Biochemist: The target is SixA, a phosphohistidine phosphatase from Commensalibacter, and its partner is a 64-residue minibinder.

Target: MSSNAPLTLFILRHGKASDQANTDFDRPLTSRGQQQAIEKGLLLKQRTSSINTILCSEALRTRETLKYLNLDLKQTQIITDKELYLCDPETLLMQIQQVQHAKSILLIGHNPGLHQFAYDLLSRNQSAQDQTIDALSVSFPTCALAEFQFYCKSWSDIRWHQGTLISYHE

Starting binder: MMTDEENLKVLKNALRTPIYIPDEFKEEIENKFGKDVLKFENLTDEEQLETAKIYVEEHKKTNF

The two are predicted to dock like this:
């Protein structure tokens, strides 16, 4: 049957990461970054009962962010992919467009591409609810969480400027 | 250590969003190469690679 429910996309930047590592790829979360992830996990549980697919960069800090979210992942497809490491917004869009059999996606990634991606998803017709859209336009700090909805039947149909920003939490 | 391609990818993403290109960085690149980093295509391949390395080193704590 066709679905009338919108598709939901959560966009999450990793928590604060240590600069004490041999490579950028291997930077772990700080204690503050772990706490940020714990708190955002509680918020995610308030926003949704389930996340069908998680797309996560293979960098340590994004994988650790996912770990400390403490989500119930028993029925969640988790895709970790090095292509998502520091990638551009077009790569993020293409990866999301390939997701099937999901109504909700959580994307965990990196700035500046992640911030640009979130900003470019904003519908041109969403009036400035001033504070939420203004906040997103100014910054996307560690562990920031943006929630978008799309009124499409399939992720393969999402396009730039067609997402409705539902919530934004720094 | 990030590769040259990874550095370029990071800088090219940042160039699309002005808040990720601070005035101090623009001045630094103008001082070094006499060029506007926002007109990135005007930099030579070597200048682009060096600019990307500088950007990543200076901003990895705050932007990545």
């Amino acid at each position: 049957m066709s679905s009338n429910a919108p598709l939901t996309l959560f966009i999450l930047r990793h928590g604060k990461a240590s600069d004490q590592a041999n490579t950028d790829f291997d930077r772990p979360l700080t204690s503050r970054g772990q706490q940020q992830a714990i708190e955002k996990g509680l918020l995610l549980k308030q926003r949704t009962s389930s996340i069908n697919t998680i797309l996560c960069s293979e960098a340590l800090r994004t994988r650790e962010t996912l770990k400390y979210l403490n989500l119930d992942l028993k029925q969640t497809q988790i895709i970790t992919d090095k292509e998502l490491y520091l990638c551009d917004p077009e790569t993020l869009l293409m990866q999301i467009q390939q997701v099937q059999h999901a109504k909700s996606i959580l994307l965990i990634g990196h700035n500046p591409g992640l911030h640009q991606f979130a900003y470019d998803l904003l519908s041109r017709n969403q009036s400035a609810q001033d504070q939420t859209i203004d906040a997103l336009s100014v910054s996307f700090p560690t562990c920031a969480l943006a929630e978008f909805q799309f009124y499409c039947k399939s992720w393969s149909d999402i396009r730039w400027h067609q997402g409705t920003l539902i919530s934004y939490h720094e | 250590m990030m590769t040259d391609e990874e550095n370029l990818k990071v800088l090219k993403n940042a160039l699309r969003t002005p808040i990720y290109i601070p005035d101090e960085f623009k001045e630094e690149i103008e001082n070094k190469f006499g060029k506007d980093v926002l007109k990135f295509e005007n930099l030579t391949d070597e200048e682009q690679l060096e600019t990307a390395k500088i950007y990543v080193e200076e901003h990895k704590k705050t932007n990545f």

What is the site like?

Structural biologist: SixA offers nonpolar surface at Leu86 and Pro112, a helix bearing His115, Gln116 and Tyr119, and a basic cluster of Arg13, Lys16, Arg27 and Arg61. Every structure and outcome here is a computational prediction, not a measurement.

Biochemist: The first step swaps K9F and Y20H into the binder. What happens?

Structural biologist: It ranks far worse than the start. Originally, Lys9 in the first helix rests on the target's Cys87, while Tyr20 in the following loop hydrogen-bonds to its Asn111 and His115. The variant cannot be placed reliably, so neither swap can be singled out.

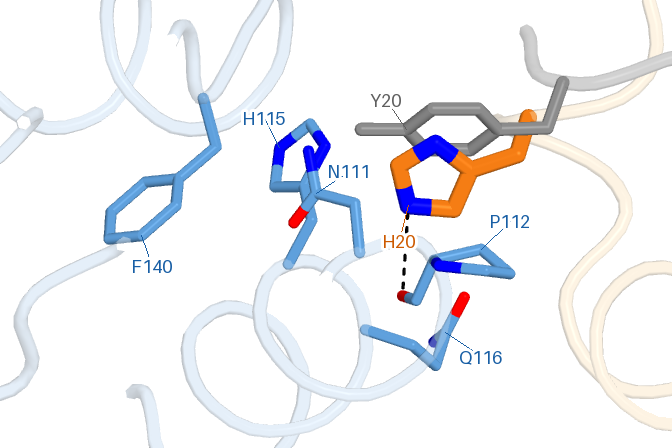
Y20H beside target Asn111, Pro112 and His115, with the old side chain gray, the new one orange and target residues blue. Dashes in these pictures mark polar contacts in a single prediction; only those that persist from model to model count as bonds in the text.

Biochemist: Back to the start, then, with T17M?

Structural biologist: That ranks far better and becomes the current lead. In the binder's loop, Thr17 hydrogen-bonds to SixA's Gln116, whereas Met17 lies across its His115, Gln116 and Tyr119. A long, flexible, nonpolar side chain probably covers this helix face more fully.

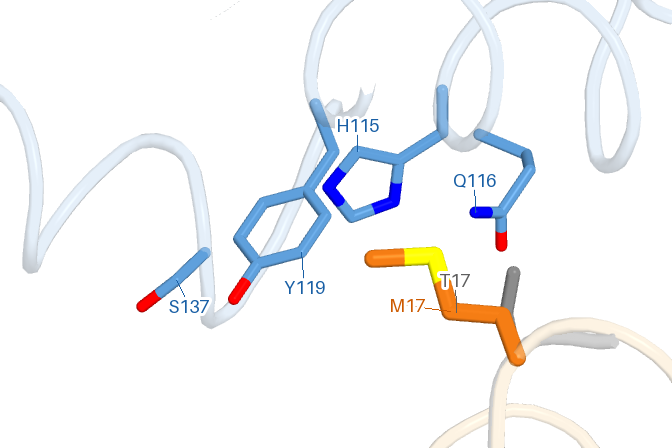
T17M with target His115, Gln116 and Tyr119.

Biochemist: What about M17G with F64M?

Structural biologist: The pair ranks far worse. Gly17 only grazes the target's Gln116. At the binder's tip, Met64 gains backbone hydrogen bonds to SixA's His14 and Arg61, where Phe64 sits loosely in the current lead. Lost packing at position 17 is thus the likelier cause, though it isn't isolated.

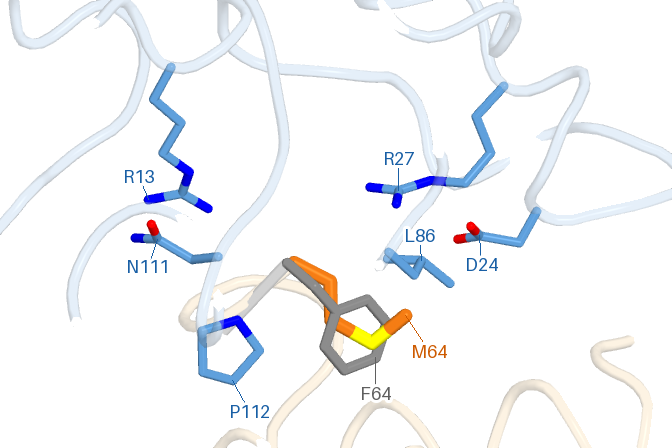
F64M among target Arg13, Arg27, Leu86 and Pro112.

Biochemist: And N13D alone?

Structural biologist: Far worse, with no dependable model of the complex. Asn13, in the first helix, hydrogen-bonds to the target backbone at Leu86 and Cys87. Aspartate has a similar shape, but its side chain cannot donate hydrogen bonds, and its charge may be unwelcome beside SixA's Asp88.

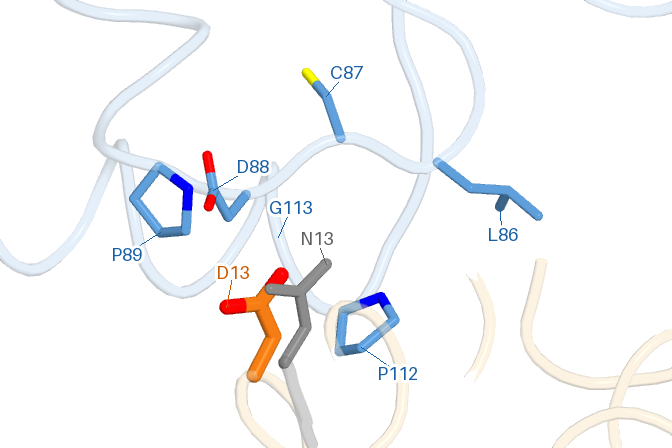
N13D near target Leu86, Cys87 and Asp88.

Biochemist: How does A14V fare, next door?

Structural biologist: It also ranks far worse. The binder's Ala14 sets its methyl group against the target's Pro112. The valine version has no trustworthy placement, perhaps because a branched side chain needs more room than this spot allows.

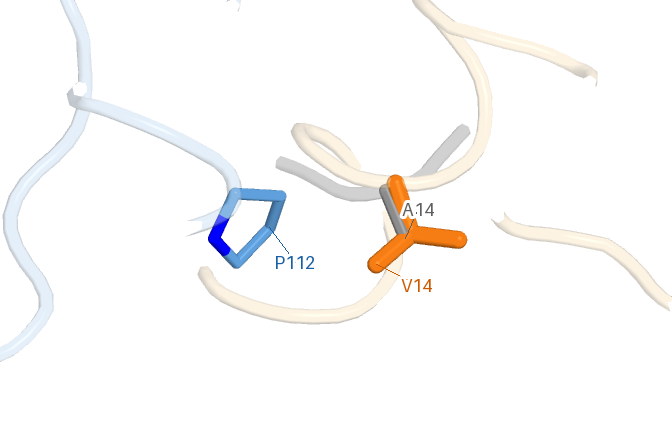
A14V opposite target Pro112.

Biochemist: Further along that helix, R16F?

Structural biologist: The ranking is much worse. Arg16 lies against SixA's Pro89 and forms a salt bridge with its Glu90, while Phe16 meets only its Gln116. This acidic edge seems to suit a positive charge more than an aromatic ring.

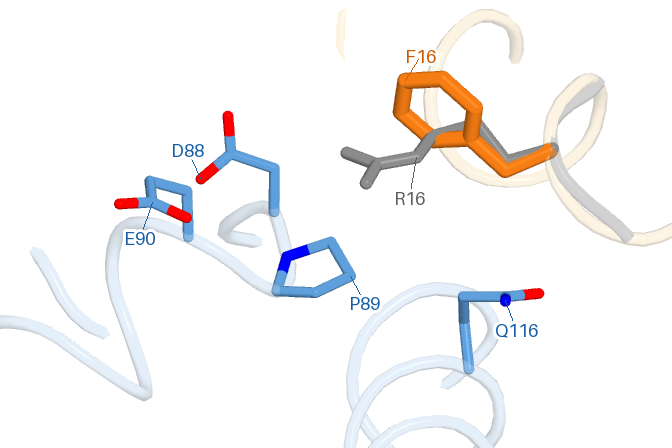
R16F with target Pro89, Glu90 and Gln116.

Biochemist: What does reversing a charge with E6K do?

Structural biologist: It ranks worse. Glu6, early in the first helix, leans on the target's Tyr85. Lys6 hydrogen-bonds to that residue's backbone and touches neighboring Leu86. Other contacts appear too, but the binder's Asn13 loses its bond to the Leu86 backbone, which may outweigh the gains.

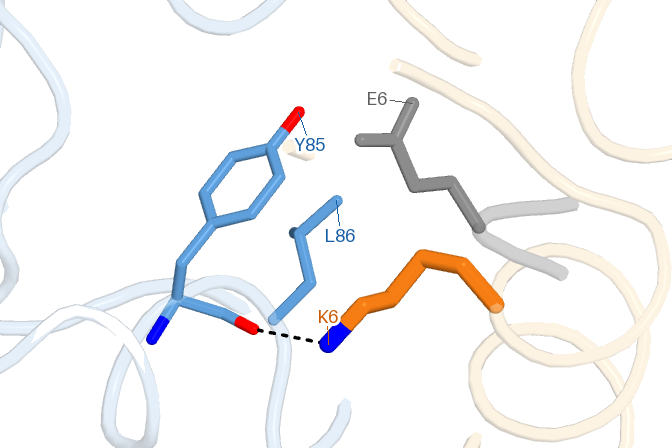
E6K beside target Tyr85 and Leu86.

Biochemist: Suppose V10F and N13M come together.

Structural biologist: Then the design ranks far worse. Phe10 keeps Val10's contact with SixA's Leu86 and reaches its Pro112, but Met13 cannot make asparagine's bonds to the target backbone. The binder's Ala14 also leaves Pro112. The combined bulk may unseat the helix.

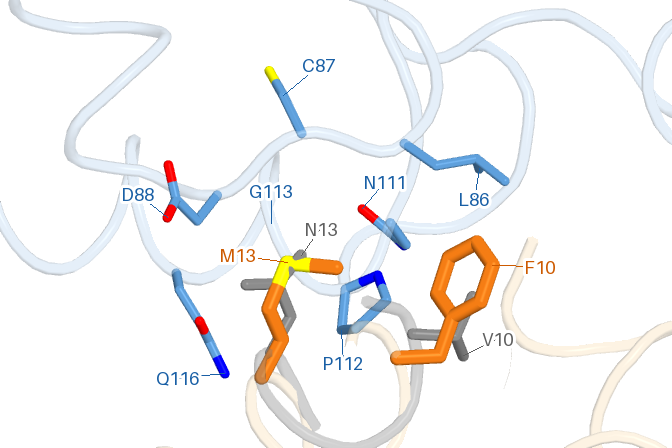
N13M and V10F with target Leu86, Cys87, Asp88 and Pro112.

Biochemist: And M17Y plus Y20L in the loop?

Structural biologist: Much worse than the current lead. These swaps replace both Met17 and Tyr20, which share the target's His115. Tyrosine is stiffer than methionine, and leucine has no hydrogen-bonding hydroxyl, but without a credible pose either explanation is tentative.

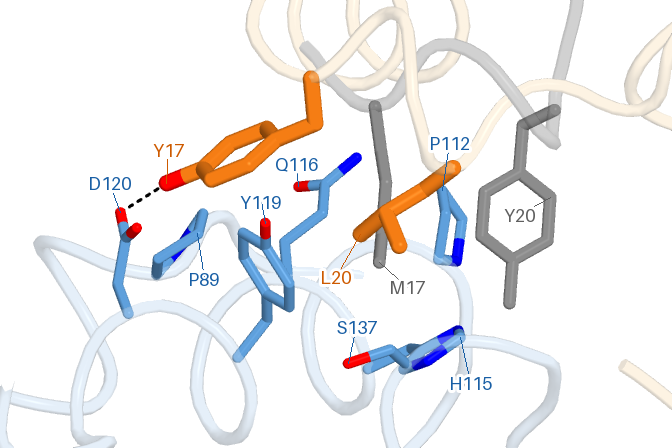
M17Y and Y20L near target Pro112, His115, Gln116 and Tyr119.

Biochemist: Where does I19V with N63D land?

Structural biologist: It ranks about the same, so neither swap is kept. Val19, like Ile19, only brushes SixA's His115 and Val138. In the binder's tail, the loosely engaged Asn63 gives way to an aspartate forming salt bridges with the target's Lys16 and Arg27. Meanwhile binder Lys61 loses its bridge to target Asp19, so gains and losses may cancel.

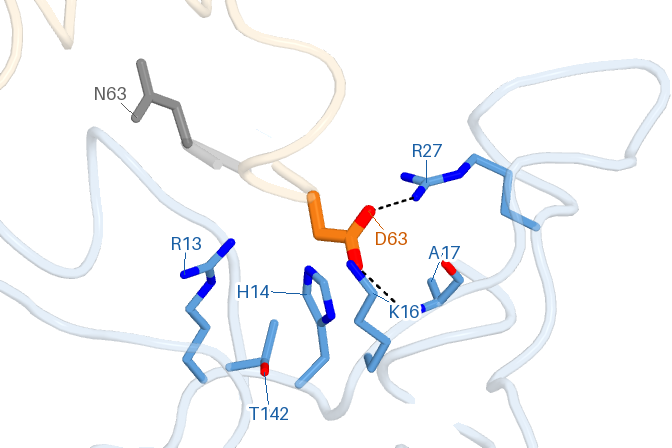
N63D with target Arg13, Lys16 and Arg27, the old binder laid onto the new pose.

Biochemist: What if N63D is paired with K61E instead?

Structural biologist: That ranks better, and both swaps join Met17 in the current lead. Asp63 again pairs with the target's Lys16 and Arg27 and bonds to its Ala17 backbone, despite lying near its Asp19. Glu61, in the third helix, gives up lysine's bridge to Asp19 and finds no lasting partner. A more acidic end plausibly suits the basic cluster, but the credit belongs to the pair.

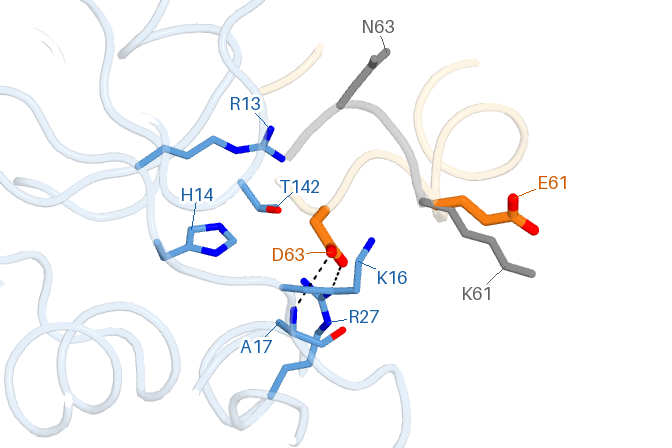
N63D and K61E with target Lys16, Ala17 and Arg27, the old binder overlaid on the new pose.

Biochemist: From there, how about M2L and N13Q?

Structural biologist: This step ranks worse. Near the binder's N-terminus, Leu2 retains Met2's contact with SixA's Asp24 and adds its Leu86. Gln13 preserves asparagine's bonds to the target backbone and extends them to Gly113. Binder Glu6 does let go of target Tyr85, but the contacts don't clearly explain the decline.

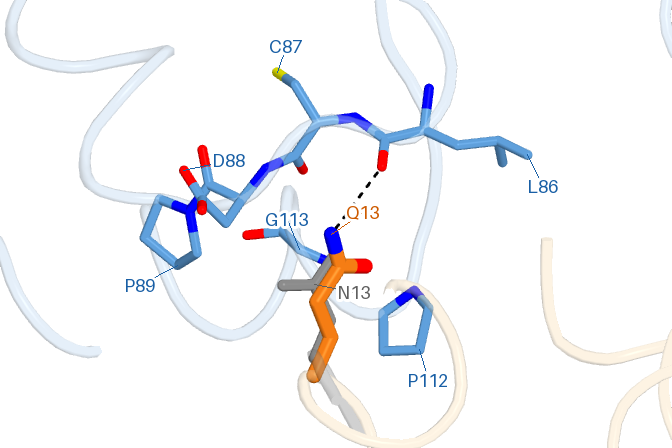
N13Q beside target Leu86, Cys87 and Gly113.

Biochemist: What comes of K9L with Y20F?

Structural biologist: A far worse ranking. Phe20 still sits against the target's Pro112 and His115 but lacks tyrosine's hydrogen bonds to Asn111 and His115. Leu9 scarcely reaches SixA's Leu86, where Lys9 rests. The hydroxyl looks important, although position 20 never changes alone in these comparisons.

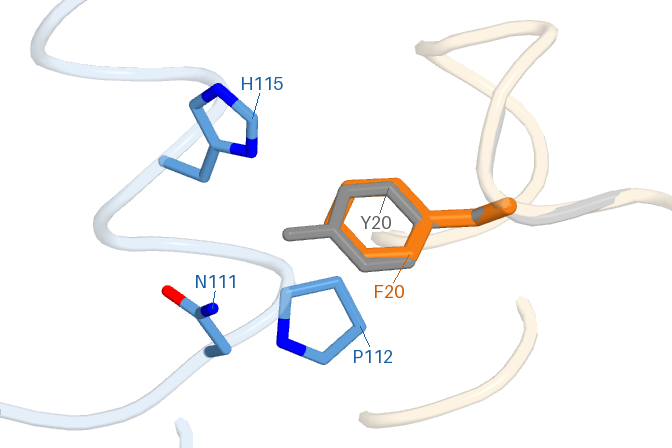
Y20F with target Asn111, Pro112 and His115.

Biochemist: And I19S with D63E?

Structural biologist: Together they rank far worse. Ser19 loses isoleucine's faint contacts. Glu63 keeps the salt bridge to the target's Lys16, but not the links to its Arg27 and Ala17. That suggests length matters as well as charge, though serine may contribute.

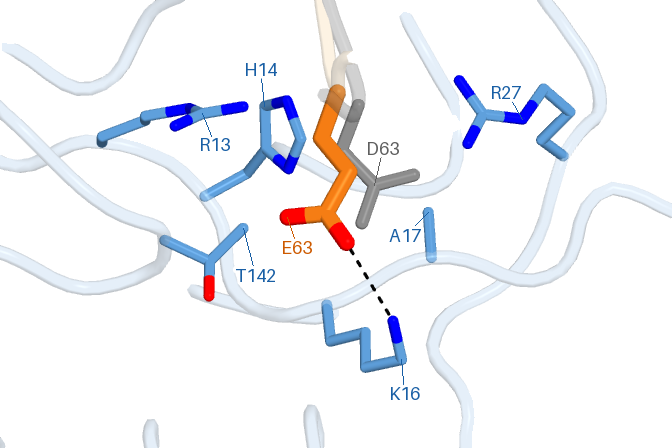
D63E among target Arg13, Lys16, Ala17 and Arg27.

Biochemist: How do E30L, E61D and T62L do together?

Structural biologist: They rank better, and all three enter the current lead. The contacts leave the reason unclear. Binder position 30, in the second helix, has no stable target contact either way. Asp61 just skims SixA's Lys16, and Leu62 bonds through its backbone to SixA's Arg13, as Thr62 does.

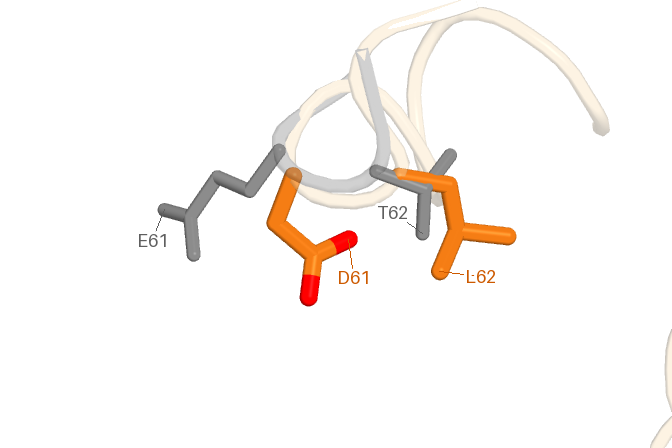
T62L and E61D, with no target residue close enough to be drawn.

Biochemist: What about L62D, D63L and F64Y?

Structural biologist: That combination ranks far worse. Asp62 keeps the backbone bond to the target's Arg13, but Leu63 forfeits the salt bridges to its Lys16 and Arg27. Tyr64 shifts to SixA's Ala17, Asp19 and Arg27, abandoning Phe64's backbone bonds to its His14, Arg61 and His110. In this combination, an acid one position earlier apparently cannot stand in for Asp63.

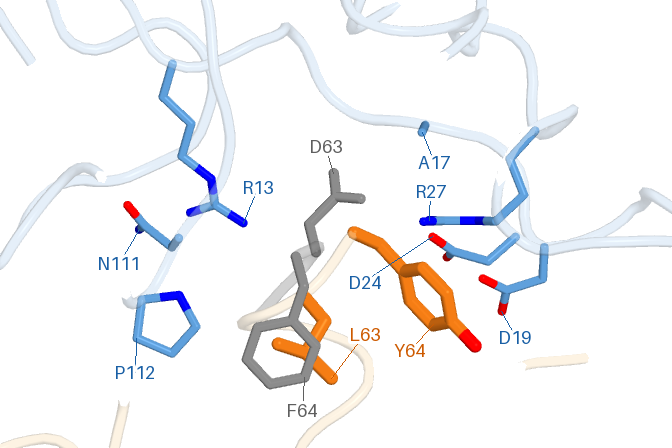
F64Y and D63L with target Ala17, Asp19 and Arg27, the old binder superposed on the new pose.

Biochemist: And A14L, back in the first helix?

Structural biologist: It ranks much worse. Leu14 still touches the target's Pro112, but binder Asn13 loses its bond to target Leu86, and binder Met17 slips off target Tyr119. As with valine, extra bulk seems to prevent a close fit.

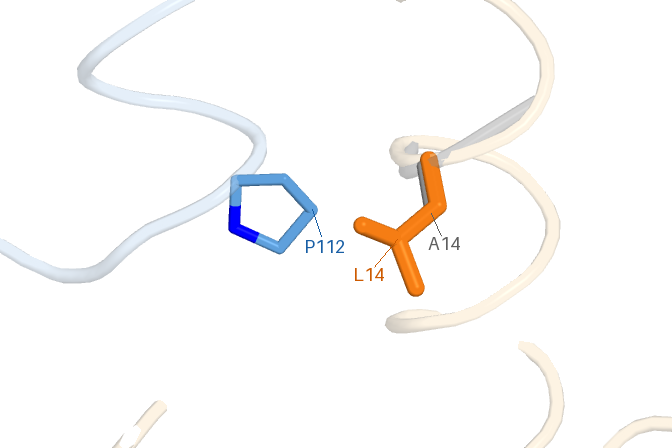
A14L facing target Pro112.

Biochemist: Which design comes out on top?

Structural biologist: The one carrying T17M, E30L, K61D, T62L and N63D. It ranks far better than the start, and its interface is predicted with confidence.

Final binder: MMTDEENLKVLKNALRMPIYIPDEFKEEILNKFGKDVLKFENLTDEEQLETAKIYVEEHKDLDF

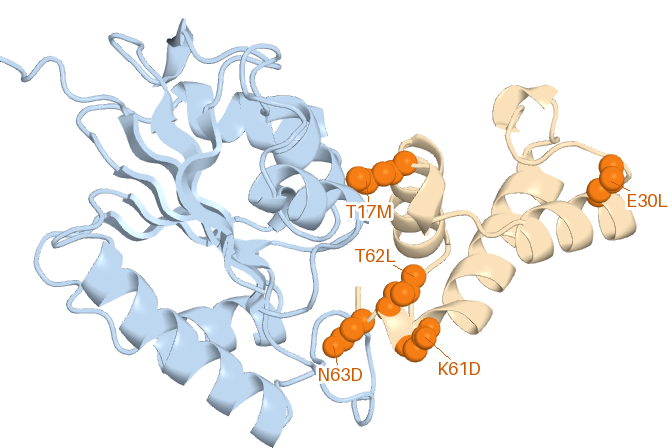
The final complex, with the target pale blue, the binder pale orange and side chains that differ from the start as orange spheres.

Biochemist: So what does SixA want from a binder?

Structural biologist: The predictions favor a helix seated closely over the target's Leu86 and Pro112, with a small alanine at binder position 14, a hydrogen-bonding asparagine at 13, glutamate at 6, and arginine at 16 facing target Glu90. In the binder's loop they favor methionine at 17 and probably tyrosine at 20, both against the target's His115 helix. The preferred tail is acidic, with Asp63 reaching SixA's Lys16 and Arg27 and the surrounding binder backbone supplying hydrogen bonds, though that evidence comes from combined swaps. They argue against bulk at binder position 14, an acid at 13, phenylalanine at 16, lysine at 6, and combinations that strip away the loop's packing or the tail's salt bridges.